Student: The target is FAD assembly factor SdhE from Oceanospirillaceae: MYSETDIKRLGWHCRRGMLELDVLLAPFLDQRFRSLPYEDQQRFEKLIECEDQDIFAWVMRNSEPEDPELQRIVNVILDDGQV

The starting antibody Fv is: VH: QVQLQESGPGLVKPSETLSLTCTVSGGSISYYIYSWGWIRQPPGKGLEWIGSIFYTGITLYNPSLKSRVTISVDTSKNQFSLKMNSMTAADTAVYYCARAKMLILPGLILELAGEKQYWGQGTLVTVSS VL: QSALTQPPSVSGAPGQRVAISCTGSSANIGAGNFVHWYQQLPRTAPKLLIYGNKNRASGVPDRFSGSQSGTSASLVITGLQPEDEADYFCQSWDNSLSALVFGTGTKVTVL

In silico complex, binder last:
């Protein structure tokens, strides 16, 4: 299970200095991460270890990750969970 | 259902400041995936983007208007606002507030998905002495 | 001066096909920036119709389709209906202006 210390550490990783990613990843961590199934939490941790250019291309829908785990979490992040 | 409603004066004197507020109901202004925009349309003419704001306070402005525009958000009231200084007759328009999914582009803005956007009904602002 | 130019008007009889062009430049559509299309009925707010060049928004009939090639985009309406009479705007991001830009608008008239 992810502790508040673990979530703080993830928060530092989400602040990448690229505005396009910072406005997406950090708020996702703040608002949705704690309520995710454990497997999706693990997928998010895997995602933020990837290169900025790859993450950016995926969230722009310019390309798809080869890894199904990354495909899953990108879709979760971009999915409008509430209308 | 999410609804947006513009409020503010319909008449502004030349050189004065326009102040509009958009009130959001049926949903939270603080949800991470949305941006909140101001768009205007002079009568019988096309649409002009004024700017957009995220709940964090990060703003994007149309550079042609940036010197006289301020957009702000008040998450405690579920509202965001537009101030525009030095109004002239050329600023007479219907002003819309809108919600769109966060826009990520090279350099800041992208329309992410075809999720329903919500627009206010619009408010006519006339600049006249 | 508009970065995205559209014909001022197009018309067609019910059941016919009409196409609306959106002419951009290397700074917007030609840079790979997406084109979105809006429908605006009289005295109402614009409504998103097509996003990401070709994807229909929820509830939009399949007689509406979008495409992009080079520096231009097109909205096609097949099987034209009386309720399609409206103004239509394309929209994209312009790298040179650092702004969201809307097309000049096209009035579709159903004869």

Tutor: Every structure and binding outcome here is computed, not measured.

Student: Numbering sequentially along each chain, trial 1 makes heavy Y34K and P106Y. Y34 grazes target Q82 and V83, and P106 rests on target M60. What happens?

Tutor: Predicted binding is reduced, so the starting design remains our reference. K34 forms a salt bridge with target D79 and Y106 lies against target E20, but heavy I104 loses target E20 and F56. The lost packing may outweigh the new charge pair.

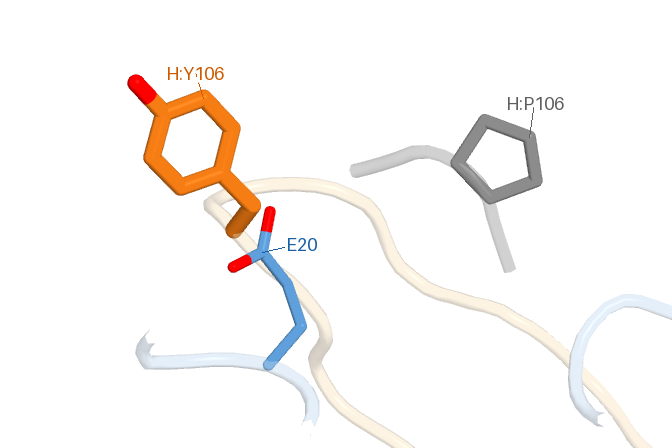
Heavy P106Y near target E20, with the old binder laid onto the new pose, the old side chain gray, the new orange and target residues blue. In every panel, a dashed line is a polar contact in that particular model; the description keeps to bonds found in a majority of the models.

Student: Trial 2 makes heavy G57A and L105R. G57 has no stable contact, while L105 brushes target E20 and F56.

Tutor: This ranks higher and becomes the reference. A57 makes no steady contact, but R105 hydrogen-bonds to target N62. A long polar side chain may suit that loop, though neither mutation is tested alone.

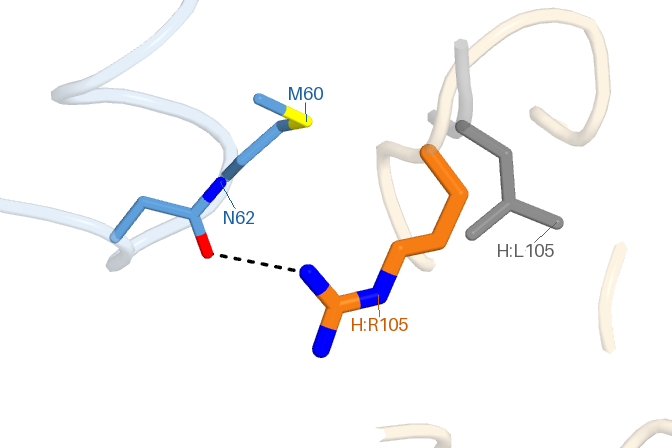
Heavy L105R with target M60 and N62.

Student: Trial 3 makes heavy Y31D and F54R. Y31 lies against target R32, and F54 skims target V23.

Tutor: It is a far poorer predicted binder, and both are dropped. D31 sits near target D79, R54 finds no lasting partner, and the pose shifts, costing heavy Y32 its contacts with target L24 and R32. Repulsion between the aspartates plausibly contributes.

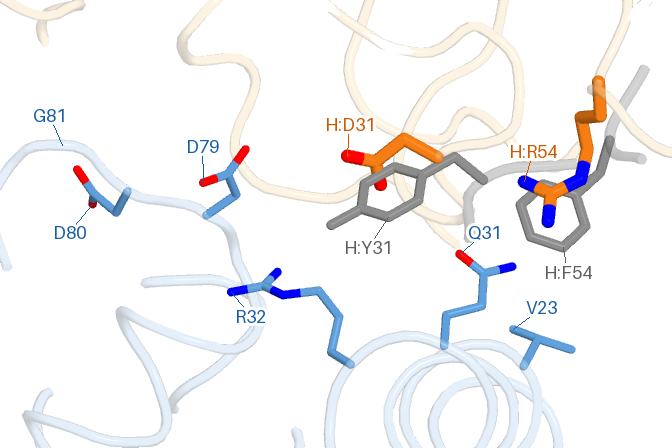
Heavy Y31D and F54R with target V23, R32 and D79.

Student: Trial 4 makes heavy I58P and K101H. I58 grazes target V23, and K101 hydrogen-bonds to the backbone of target L78.

Tutor: Predicted binding is improved, and both join the reference. H101 keeps that bond, while P58 has no steady contact. Heavy Y55 loses its bond to target Q31, but heavy T56 now packs against target V23 and P27 and bonds to the V23 backbone. Proline may help by restraining CDR-H2, though histidine could share the credit.

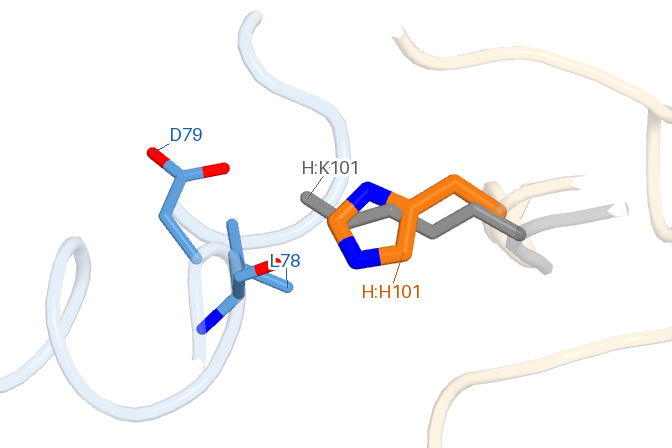
Heavy K101H with target L78 and D79.

Student: Trial 5 is heavy R105F alone. In the current reference, R105 only brushes target E20, F56, M60 and N62.

Tutor: The mutation is expected to reduce affinity, so R105 stays. F105 packs against target E20, but the pose moves and heavy P106 loses target F56 and M60. Accommodating the ring seems to cost a better hydrophobic fit next door.

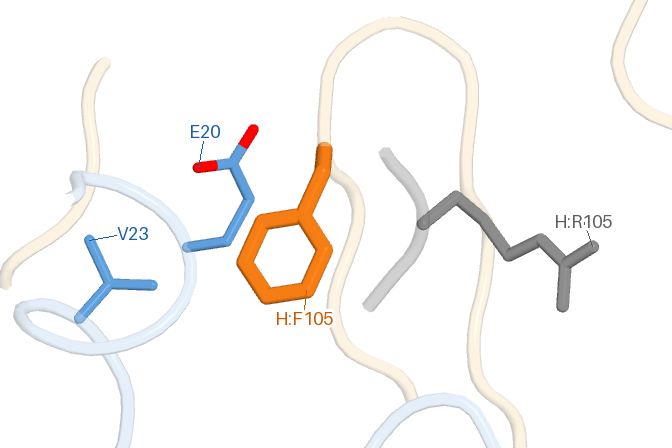
Heavy R105F near target E20 and V23, with the old binder laid onto the new pose.

Student: Trial 6 makes heavy I33F and K116A. I33 rests on target L78, while K116 lies against target Q82 and V83 and bonds to the Q82 backbone.

Tutor: This ranks far lower, and the antibody cannot be placed reliably. Crowding by phenylalanine or loss of the lysine's reach could be responsible, but there are no dependable contacts to judge by.

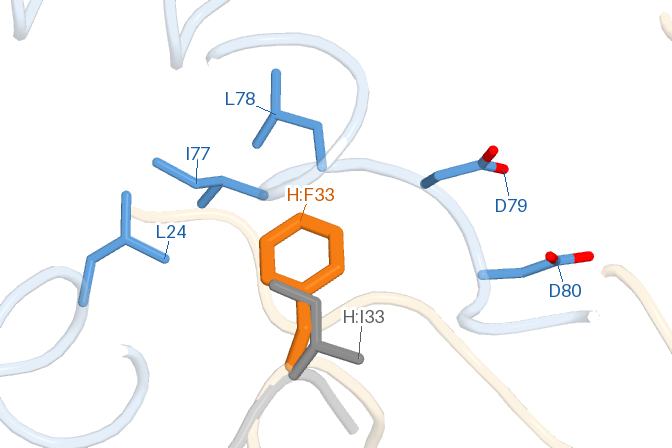
Heavy I33F with target L24, I77 and L78.

Student: Trial 7 pairs heavy I104L with R105F. I104 packs against target E20 and F56, and R105 has those same glancing contacts.

Tutor: The pair is predicted to bind more weakly. L104 only grazes the target, and F105 settles on target M60. Heavy P106 loses its packing, and heavy G107 its backbone bond to target E20. Both F105 variants dislodge P106, which suggests a shared cause.

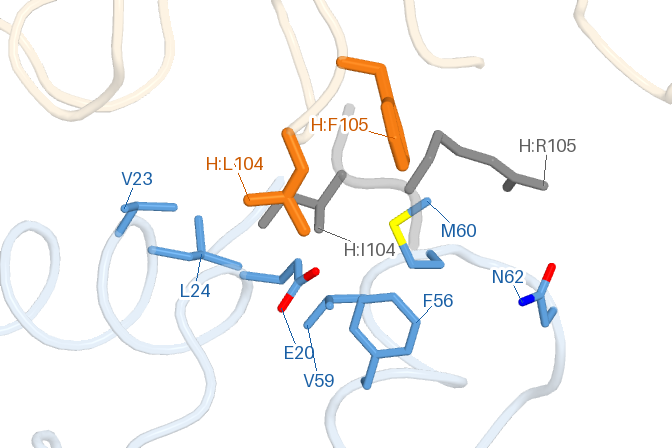
Heavy I104L and R105F with target E20, F56 and M60.

Student: Trial 8 makes heavy I33Y and L103V. I33 sits against target L78, and L103 just reaches target V59.

Tutor: Predicted binding is greatly reduced. Y33 bonds to the backbone of target L78 and packs against target D80, while V103 has no stable contact. Meanwhile, heavy Y32 loses its packing with target I77, and heavy T56 loses target V23. Both aromatic replacements at heavy 33 fare badly, hinting at limited room, although each has a companion mutation.

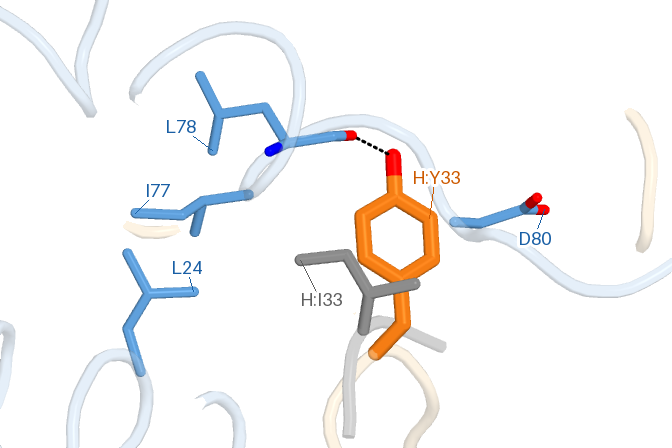
Heavy I33Y with target I77, L78 and D80.

Student: Trial 9 makes heavy Y31N and P58R. Y31 leans on target R32, and P58 has no regular partner.

Tutor: It ranks far lower, with no trustworthy binding pose. Losing the ring, freeing the loop from proline's restraint, or both might explain it.

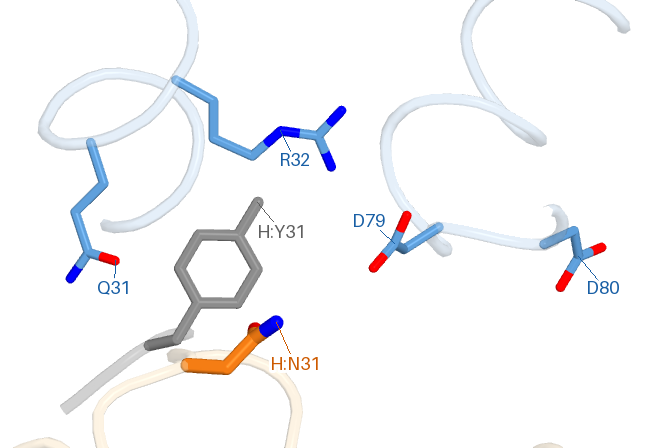
Heavy Y31N with target Q31, R32 and D79.

Student: What about trial 10, heavy Y55E? Y55 now only skims target Q31.

Tutor: That alone is expected to reduce affinity sharply. E55 makes no steady contact, and the contacts do not explain so large an effect. Added negative charge may be unwelcome on this acidic target, or the ring may support the loop.

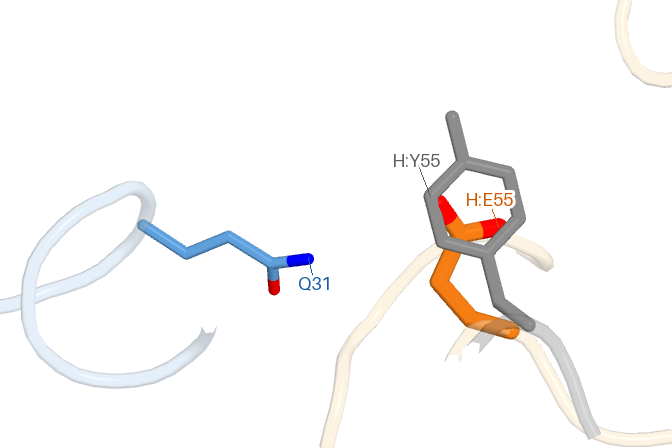
Heavy Y55E with target Q31.

Student: Trial 11 makes heavy Y32R and P106H. Y32 nestles among target L24, P27, F28, Q31, R32 and I77, hydrogen-bonding with Q31, R32 and the I77 backbone. P106 covers target F56 and M60.

Tutor: The variant is a far poorer predicted binder, and no reliable pose emerges. Both mutations bring more polar side chains to largely hydrophobic surfaces, so either could do harm.

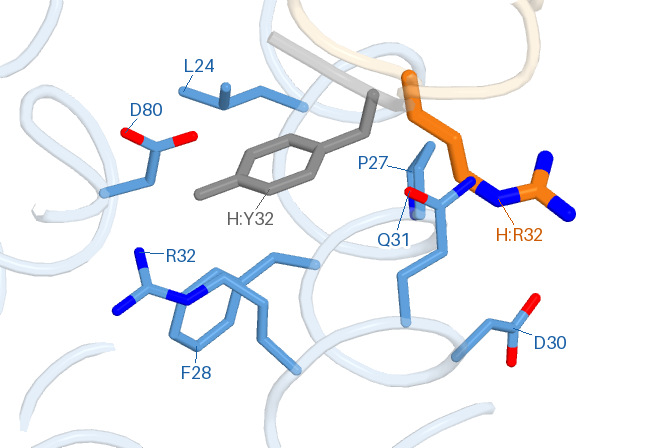
Heavy Y32R, laid onto the reference pose, with target L24, F28 and R32.

Student: Trial 12 makes heavy Y31I and Y32L. Y31 packs against target R32, and Y32 fills that pocket around target F28.

Tutor: Predicted binding is again greatly reduced, and the placement is uncertain. Hydrophobicity alone appears insufficient here, since these side chains lack tyrosine's flat ring and hydroxyl.

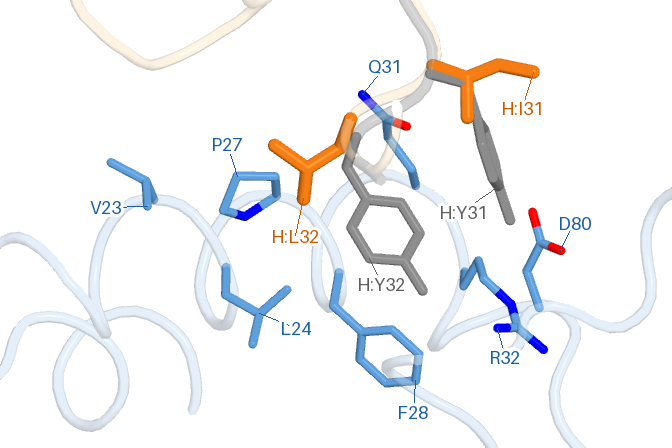
Heavy Y31I and Y32L, laid onto the reference pose, with target P27, F28 and R32.

Student: Trial 13 combines heavy Y31L with light F34L. Y31 touches target R32, while light F34 has no consistent contact.

Tutor: This ranks far lower. Heavy L31 packs against target D80 instead, as does heavy Y34, and light L34 gains no steady contact. Every replacement of heavy Y31 accompanies a large drop, suggesting that its ring against arginine matters, though none is tested alone.

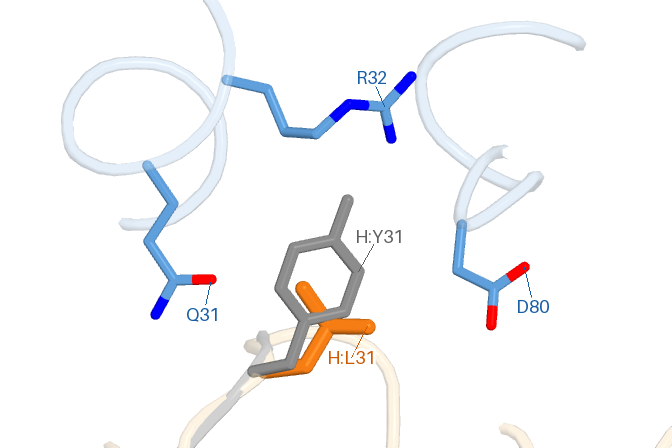
Heavy Y31L with target Q31, R32 and D80.

Student: Trial 14 makes heavy I104F and R105N. I104 rests on target E20 and F56, and R105 lightly touches those and target M60 and N62.

Tutor: It is predicted to bind more weakly. F104 moves to target L24 and M60, and N105 only grazes M60. Heavy P106 loses target F56, and heavy G107 its bond to target E20. The bulkier residue may push CDR-H3 out of position.

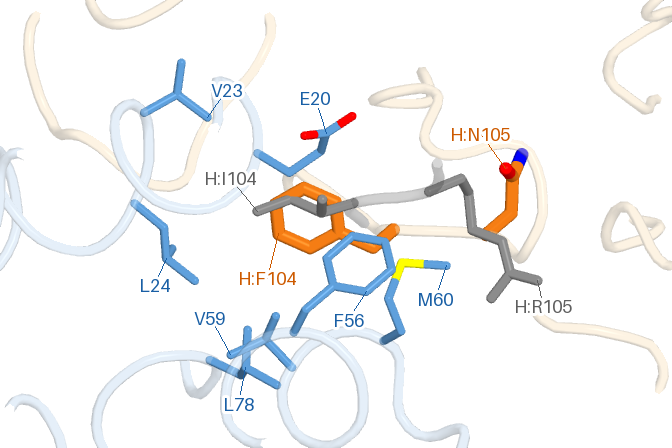
Heavy I104F and R105N with target E20, L24, F56 and M60.

Student: Trial 15 is heavy Y32N alone, changing the tyrosine that sits between target L24, F28, R32 and I77.

Tutor: Predicted binding is greatly reduced, with no dependable pose. This isolates heavy 32 as important. Asparagine can hydrogen-bond, but is probably too small to fill the pocket.

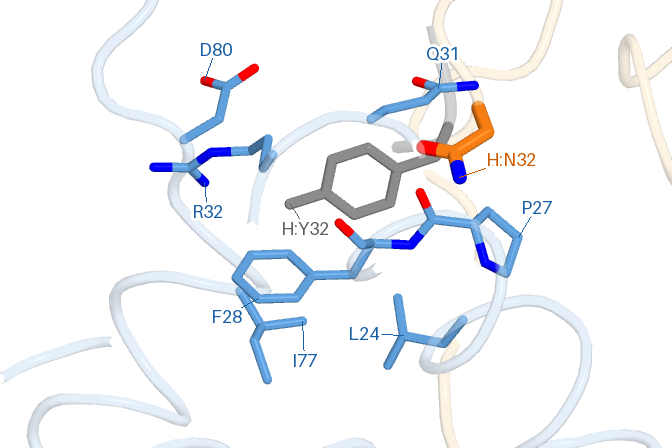
Heavy Y32N, laid onto the reference pose, with target L24, F28, R32 and I77.

Student: Trial 16 makes heavy Y32D and T56A. Y32 occupies that same pocket, while T56 touches target V23 and P27 and bonds to the V23 backbone.

Tutor: It ranks far lower and cannot be positioned with confidence. Losing Y32 is probably enough to explain this, so the cost of removing the threonine hydroxyl remains unknown.

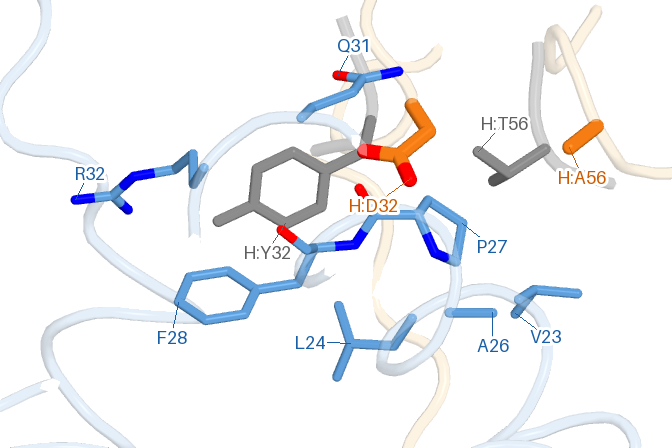
Heavy Y32D and T56A, laid onto the reference pose, with target V23, P27 and F28.

Student: Trial 17 is heavy T56S, at the threonine that bonds to target V23 and packs against it and target P27.

Tutor: This is expected to enhance affinity, and it becomes the reference. S56 keeps the backbone bond but gives up the packing. Heavy Y55 now rests on target P27, heavy Y31 bonds to target D79, and heavy E115 meets target G81, although heavy Y32 loses its packing with target I77. Removing a methyl group may let the neighbours settle closer.

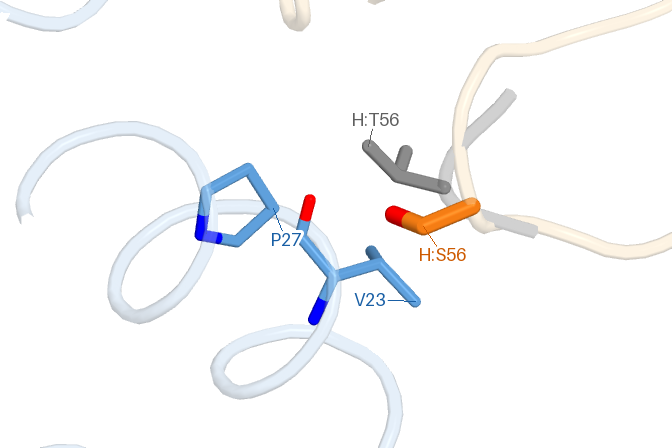
Heavy T56S with target V23 and P27.

Student: Trial 18 makes heavy S56N and G107K. S56 bonds to the backbone of target V23, and G107 bonds through its own backbone to target E20.

Tutor: It is a poorer predicted binder, so neither is kept. K107 retains the backbone bond, but N56 merely brushes target V23, and heavy L108 loses its packing with target E20. Asparagine may have the wrong reach for serine's hydrogen bond, or lysine may disturb its loop.

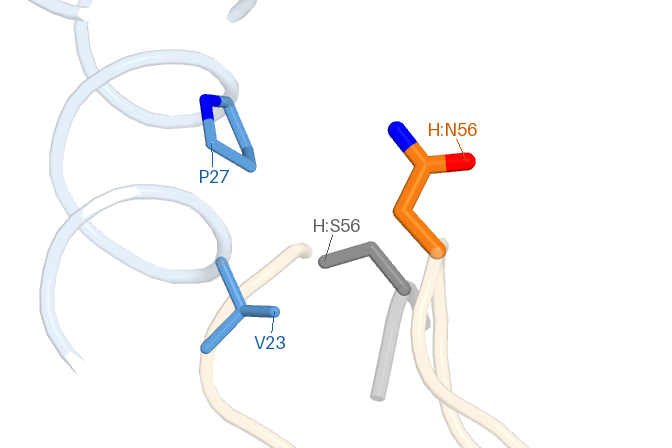
Heavy S56N with target V23 and P27.

Student: Which design is best overall?

Tutor: The one from trial 17, which ranks far higher than the start. It carries heavy T56S, G57A, I58P, K101H and L105R: VH: QVQLQESGPGLVKPSETLSLTCTVSGGSISYYIYSWGWIRQPPGKGLEWIGSIFYSAPTLYNPSLKSRVTISVDTSKNQFSLKMNSMTAADTAVYYCARAHMLIRPGLILELAGEKQYWGQGTLVTVSS VL: QSALTQPPSVSGAPGQRVAISCTGSSANIGAGNFVHWYQQLPRTAPKLLIYGNKNRASGVPDRFSGSQSGTSASLVITGLQPEDEADYFCQSWDNSLSALVFGTGTKVTVL

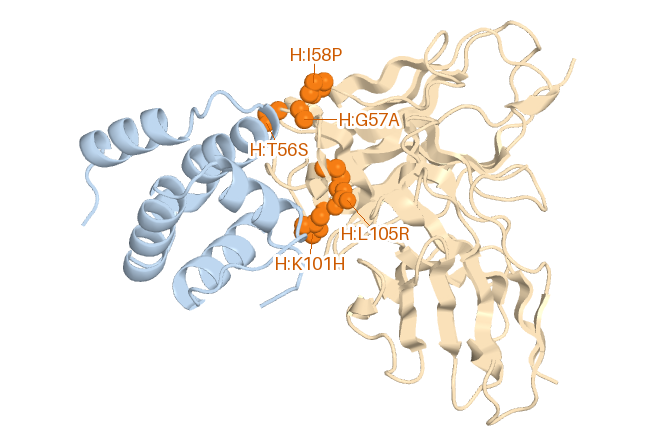
The whole final complex, with the target pale blue, the binder pale orange and side chains that differ from the start as orange spheres.

Student: What does this target want from a binder?

Tutor: The predictions favor a mainly heavy-chain interface anchored by tyrosine at heavy 32, packed among target L24, P27 and F28 and hydrogen-bonded to target R32 and the I77 backbone. Beside it, they favor heavy Y31 against target R32 and D79, and aliphatic heavy I33 on target L78.

In CDR-H2, they favor heavy Y55 on target P27 and a small hydroxyl side chain at heavy 56 for the backbone of target V23, followed by alanine and proline.

In CDR-H3, they favor compact hydrophobic residues: heavy I104 and P106 on the patch formed by target F56 and M60, and heavy L108 on target L19 and V23. The backbones of heavy G107 and L108 hold target E20, and heavy H101 meets target D79 and D80. Light F34 adds packing against target R61.

They argue against replacing heavy Y32, or placing glutamate at heavy 55 or phenylalanine at heavy 105. Paired mutations also suggest keeping heavy Y31 and avoiding aromatic rings at heavy 33, 104 and 106, where a new contact tends to cost existing ones.